Designing a nanobody against a Streptomyces bulb-type lectin domain

A surface rich in carboxylates and exposed backbone is a difficult one to bind. Its polar groups are well served by water, and a binder that displaces the water must offer them suitable partners in return. The site considered here, on a bulb-type lectin domain-containing protein from Streptomyces, poses this problem with acidic, glycine-rich loops beside strands that carry tryptophans. All structures and outcomes below are computed, and none of the binders has been made or measured.

The target sequence is: MTSKPKGKLMRTLMVGAAVLASLTLTTSAHAAAGSDHLNAGEALYPGQSISNETASGLTTLTMQDNGDLVLQASDGRVCWHSNTTTGFYAIYQSDDNFVVYDQGNHPVWASGTQGDGGDTTNVNMYGQVWVGEDEITGGYCVQ

The starting nanobody is: DVQLQASGGGSVQAGGSLRLSCVASQNVSSFLSSGWYRQVPGSQRERVALINPYFIRYAGSVEGRFTISRDNAKNSIYLQMNNLKPEDSAVYYCRARTQNVYWGQGTQVTVSS

Modelled complex:
Amino acid sequence: MTSKPKGKLMRTLMVGAAVLASLTLTTSAHAAAGSDHLNAGEALYPGQSISNETASGLTTLTMQDNGDLVLQASDGRVCWHSNTTTGFYAIYQSDDNFVVYDQGNHPVWASGTQGDGGDTTNVNMYGQVWVGEDEITGGYCVQ
Amino acid sequence: DVQLQASGGGSVQAGGSLRLSCVASQNVSSFLSSGWYRQVPGSQRERVALINPYFIRYAGSVEGRFTISRDNAKNSIYLQMNNLKPEDSAVYYCRARTQNVYWGQGTQVTVSS
């Protein structure tokens, strides 16, 4: 009678759920870097921006790594910012609101434009930020 | 900080007119936009009219009947409501946008058939 030892080491199967989470993030939030606008469901992640050419050069709205959403003229002057320190992404939502969330998905700034209509958050050729039909930044962000 | 005080609500019969007023604590010409919104209990607040330096917008249901305007000398925003219908009955709110959004207290409009 040859008894085999029952003591096999149980190898833990590490099934990466990250693949499903990655697919979900890819399908629910689109990166819009390099254009002048965000459509509904599109977001700026850290370092990403939308921009437009103005008479004085490129005006840029950037979700900065420091947690601030910042509008800058071509010379680097800050024309407007969300004044946030923990922002992670800025998203134009299907409810027409434009919101900066932290990494825990808590809102830390919002445009307050929910239900006001329109199709995009954009930087226009005058260096203004519009969320749908609402101008949110004031003035002209040009040199 | 902007304070807004809305007034001019009341009861009218269908076909009547009302003028809503909103007095602001700041120069209304400094606002990025001004607007009137309305809310029926149990529903979302809806935009009725918007004015900014570039355009005026109305809800489709009030187009041709309502007129938004500003009077800079009186720091006031108005909504002239003509040919009122029972479905216009709601609490009306004025709104001002600077880099922040400010709301007035509501004024009740009631239109009886």

Residues are numbered sequentially along each chain, not by an antibody scheme. At the start, the nanobody's R47, R57, R95 and R97 form salt bridges with the target's D116, E133 and D134, and its Y37 hydrogen-bonds to D116. Binder L32 in CDR1 lies against the target loop around I136, while Y54 and F55 in CDR2 rest on target W130. Each candidate is made from the working design, the best so far, and compared with it.

The first candidate changes R to L at position 97 in CDR3, and predicted affinity falls sharply. The arginine forms a salt bridge with target D134 and hydrogen-bonds to the backbone of target S111 and G112. A leucine side chain can do neither, which may be why the variant finds no reliable binding arrangement.

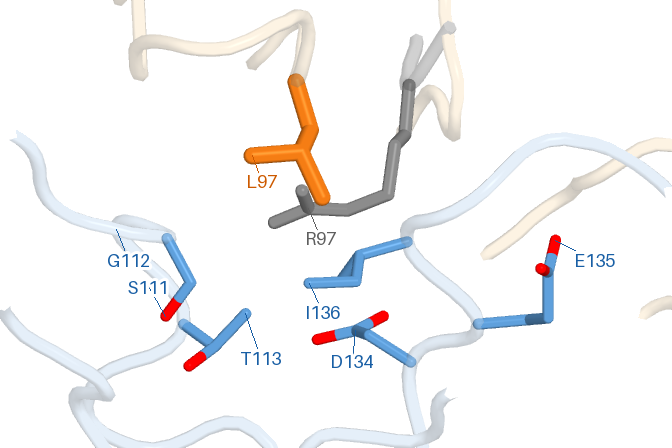
R to L at position 97 is shown near target S111, G112 and D134, with the old side chain gray, the new one orange and target residues blue. These views use one predicted model apiece and draw its polar contacts as dashes; the text goes by what most predictions agree on, which may be fewer bonds.

With N to S at position 52 in CDR2, the modelled interface deteriorates greatly. The asparagine only grazes target W130 and E133, yet the serine variant cannot be placed with confidence. Such light contacts do not explain the loss; the asparagine may help to shape its own loop.

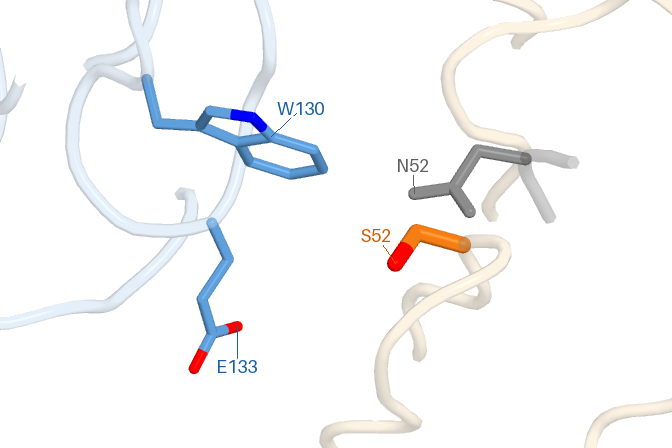
N to S at position 52 is shown with target W130 and E133.

Changing R to K at position 97 greatly reduces predicted binding and leaves the complex ill defined. Lysine keeps the positive charge, so charge alone appears insufficient. Arginine's longer side chain ends in a flat guanidinium group that can donate hydrogen bonds in several directions, and probably suits the target backbone at S111 and G112 better than a compact amine does.

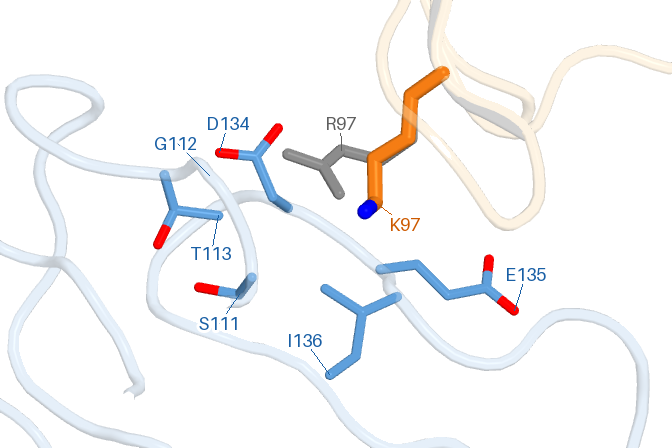
R to K at position 97 is overlaid on the earlier pose, near target S111, G112 and D134.

The next candidate combines R to K at position 97 with V to R at position 101, also in CDR3, and predicted affinity again falls steeply. The valine lies at the edge of contact with target S111 and G112, but an arginine in its place does not restore a dependable pose. Since the lysine is damaging by itself, the separate effect of R101 is unknown.

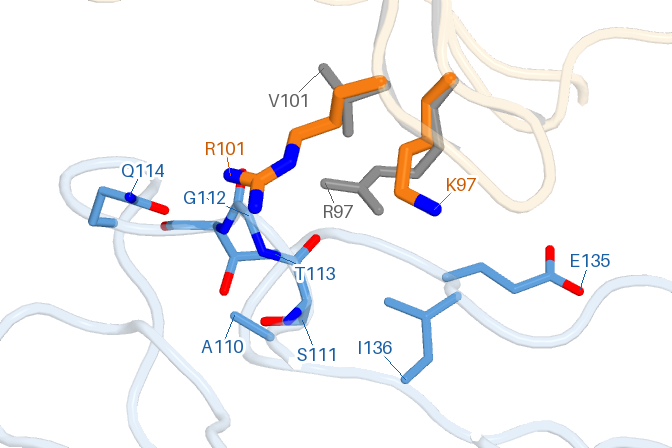
R to K at position 97 and V to R at position 101 are overlaid on the earlier pose, near target S111, G112 and T113.

When L becomes I at position 32, the modelled interface improves. Leucine lies against target E135, I136 and G138, whereas isoleucine meets I136, T137 and G138. The two are isomers, so the gain probably comes from shape, with isoleucine's branch closer to the backbone fitting this loop better. Other contacts adjust as well. Binder Y37 now packs against target D116, and binder Y54 gives up a hydrogen bond to target Q128 while settling against G139. Binder R47 trades its salt bridge with target E133 and its bond to the D116 backbone for a bond to the E133 backbone. This candidate becomes the working design.

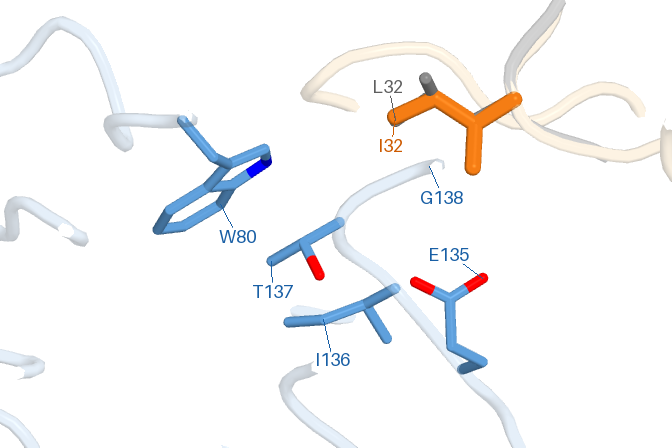
L to I at position 32 is shown by target E135, I136, T137 and G138, with the old binder overlaid on the new pose.

Y to R at position 54, together with R to K at position 95 in CDR3, raises predicted affinity. The tyrosine rests on target G139 and Y140, while the arginine replacing it forms a salt bridge with target E135. At position 95, lysine retains the salt bridge with target D116 and the hydrogen bond to the G112 backbone, but lets go of D134. Binder R97 also releases D134, and framework R47 now bridges to both D116 and D134. Charges may be better paired in this arrangement, although neither mutation can be credited separately. Both are carried into the working design.

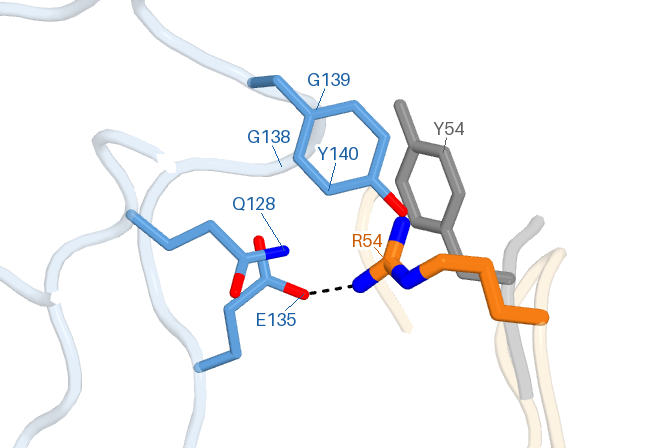
Y to R at position 54 is shown with target E135, G139 and Y140.

Returning I to L at position 32 and K to R at position 95 makes the modelled interface deteriorate severely. The isoleucine's fit against target I136 to G138 and the lysine's bonds to target D116 and G112 give way to an uncertain pose. This variant differs from the start only by R54, so that arginine is evidently not enough alone, and its value seems to depend on the rest of the interface.

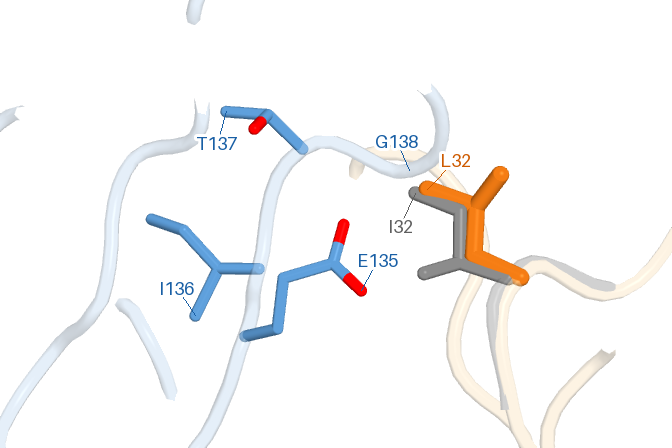
I to L at position 32 is overlaid on the earlier pose, beside target E135 to G138.

For F to G at position 55, predicted binding is much reduced. In the working design the phenylalanine only brushes target W130, and glycine makes no lasting contact. The nanobody shifts, however. Its R54 leaves target E135 for W130, its I32 slips from target I136 toward E135, and its Q99 loses a backbone hydrogen bond to target W109. Replacing a large ring with flexible glycine may loosen CDR2 and so disturb distant contacts.

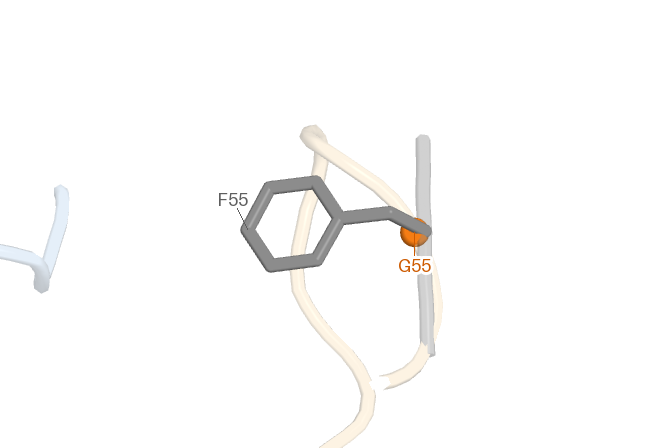
F to G at position 55 is shown with the old binder overlaid on the new pose and no target residue near enough to draw.

Predicted affinity falls a long way with R to N at position 97. In the working design, this arginine hydrogen-bonds to the target's S111 backbone and lies against I136, with no salt bridge to D134. Asparagine can donate hydrogen bonds but is probably too short to fill both roles, and no convincing complex emerges.

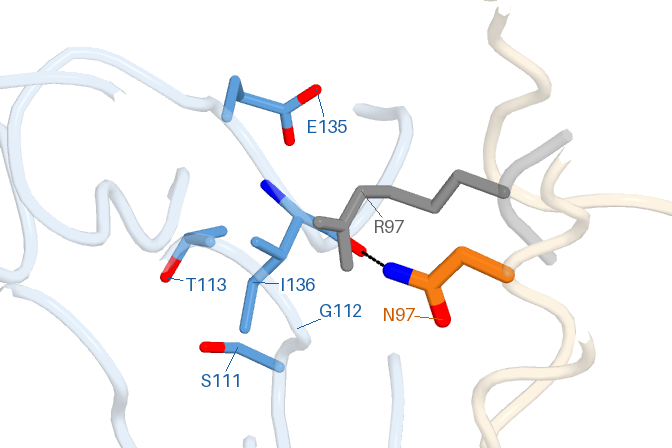
R to N at position 97 is shown near target S111, G112 and I136.

The mutation I to L at position 32, made alone, strongly reduces predicted binding. Leucine again touches target E135 in place of T137, and the whole binder moves. Its R47 loses the salt bridges with target D116 and D134, its Y37 no longer packs on D116, and new hydrogen bonds to the target backbone do not compensate. Isoleucine thus seems to help set the register of the charged contacts. This reversal could by itself account for the earlier loss when positions 32 and 95 are changed together.

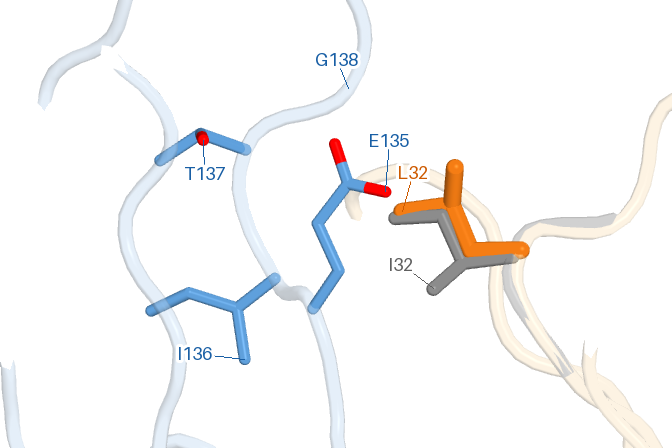
I to L at position 32 is shown by target E135 to G138, with the old binder overlaid on the new pose.

Under R to P at position 97 and V to I at position 101, the modelled interface deteriorates drastically, leaving no trustworthy pose. Proline cannot reproduce the arginine's hydrogen bond to target S111, and it also constrains the CDR3 backbone. The valine has only marginal contact with target S111 and G112, so proline is the likelier cause, though the pair does not prove it.

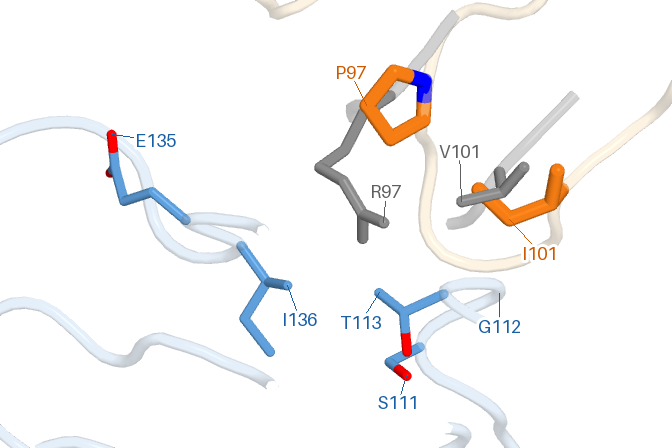
R to P at position 97 and V to I at position 101 are overlaid on the earlier pose, near target S111, G112 and I136.

With T to H at position 98, predicted binding is reduced. Neither side chain contacts the target consistently, but the neighbouring binder residue Q99 loses its backbone hydrogen bond to target W109. The effect is probably indirect, through a change in how CDR3 sits.

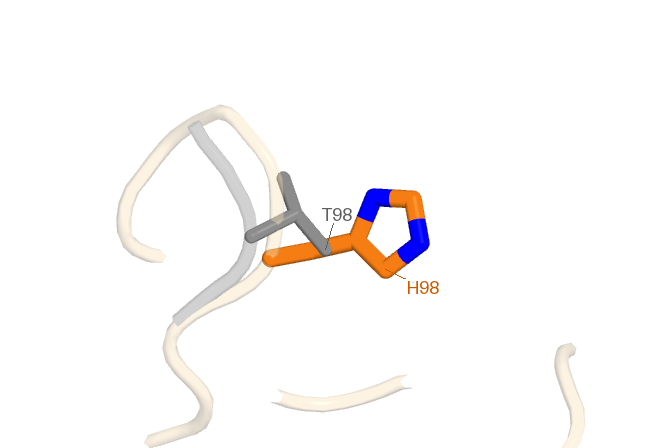
T to H at position 98 is shown with no target residue close enough to draw.

Changing I to S at position 32 brings a large fall in predicted affinity. Small, polar serine offers little of the nonpolar surface that isoleucine lays against target I136, T137 and G138, a plausible reason why the variant has no well-defined placement.

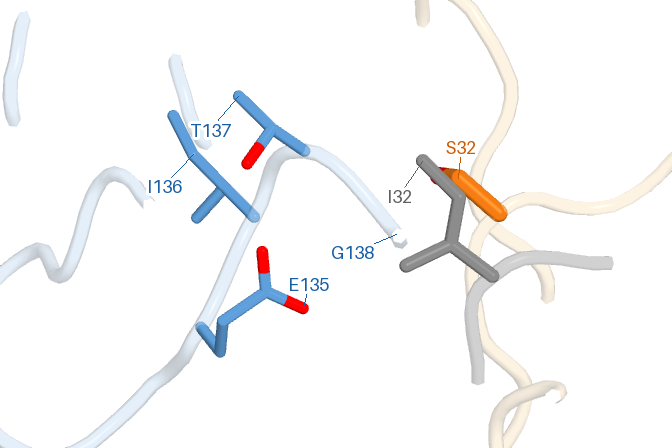
I to S at position 32 is shown beside target I136, T137 and G138.

A candidate with N to L at position 52 and Q to Y at position 99 has greatly reduced predicted binding and no reliable pose. The asparagine is now just within reach of target E135. The glutamine hydrogen-bonds to the backbone of target H81, and its own backbone bonds to target W109. A bulky tyrosine might disrupt these bonds, but position 52 has already proved sensitive, so either mutation could be responsible.

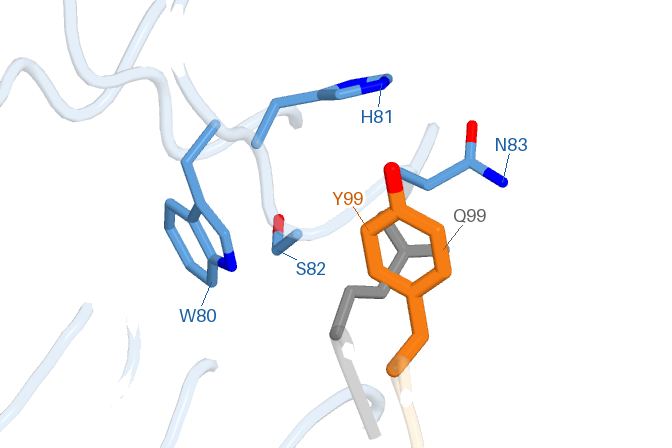
Q to Y at position 99 is shown with target W80, H81, S82 and N83.

With R to K at position 54, predicted affinity falls. Lysine preserves the salt bridge with target E135 and adds packing against target Y140, so the contacts give no clear reason for the decline. Arginine may simply engage the carboxylate with better geometry.

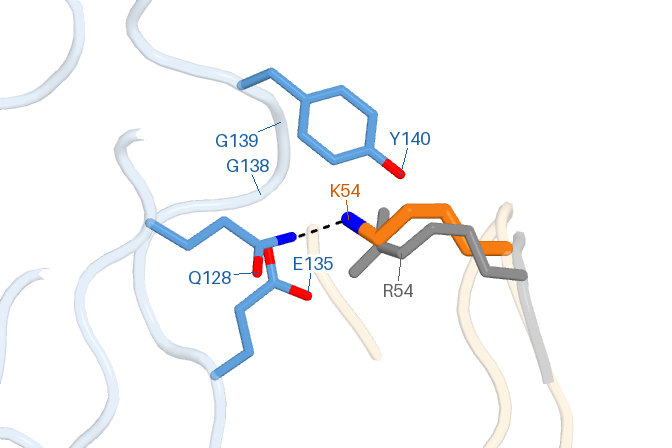
R to K at position 54 is shown with target E135 and Y140.

Pairing I to Q at position 32 with R to L at position 54 causes the modelled interface to deteriorate sharply, and the placement becomes uncertain. Glutamine brings a polar amide to the packing site at target I136 to G138, while leucine removes the charge that pairs with target E135. Both could contribute, and their effects cannot be separated.

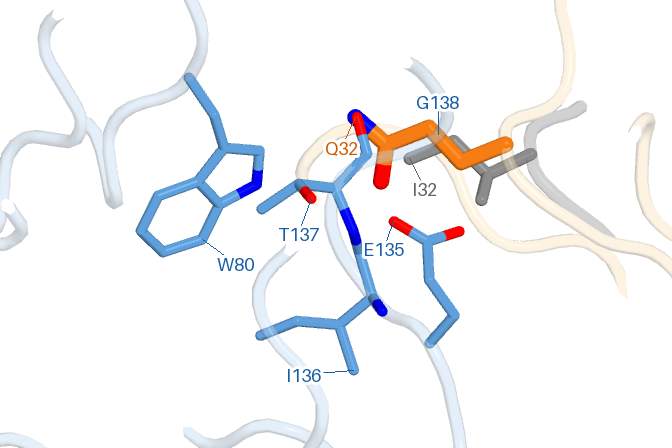
I to Q at position 32 is shown with target E135, I136, T137 and G138.

The best design overall carries L to I at position 32, Y to R at position 54 and R to K at position 95. Its interface is modelled with confidence, and its predicted binding is much improved over the start.

Its sequence is: DVQLQASGGGSVQAGGSLRLSCVASQNVSSFISSGWYRQVPGSQRERVALINPRFIRYAGSVEGRFTISRDNAKNSIYLQMNNLKPEDSAVYYCKARTQNVYWGQGTQVTVSS

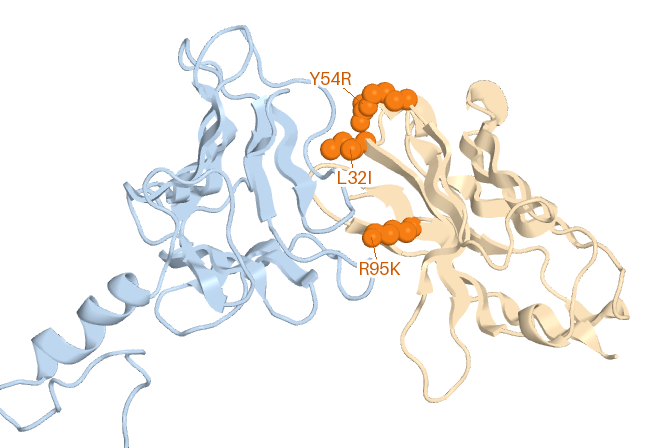
The final complex is shown with the target pale blue, the binder pale orange and the side chains that differ from the start as orange spheres.

Against this target, the predictions favor positive charges matched to particular carboxylates: binder R47 with target D116 and D134, K95 with D116, and R54 with E135, although R54 and K95 show their benefit only as a pair. Binder Y37 adds a hydrogen bond to D116. They favor isoleucine at position 32 to fit target I136 to G138, and polar side chains that reach the target backbone, with binder R97 at S111, K95 at G112 and Q99 at H81. They disfavor leucine or a polar residue at position 32, every replacement tried for R97, and lysine in place of R54. They also favor keeping binder N52, F55 and T98, which make little direct contact but may hold the binding loops in shape.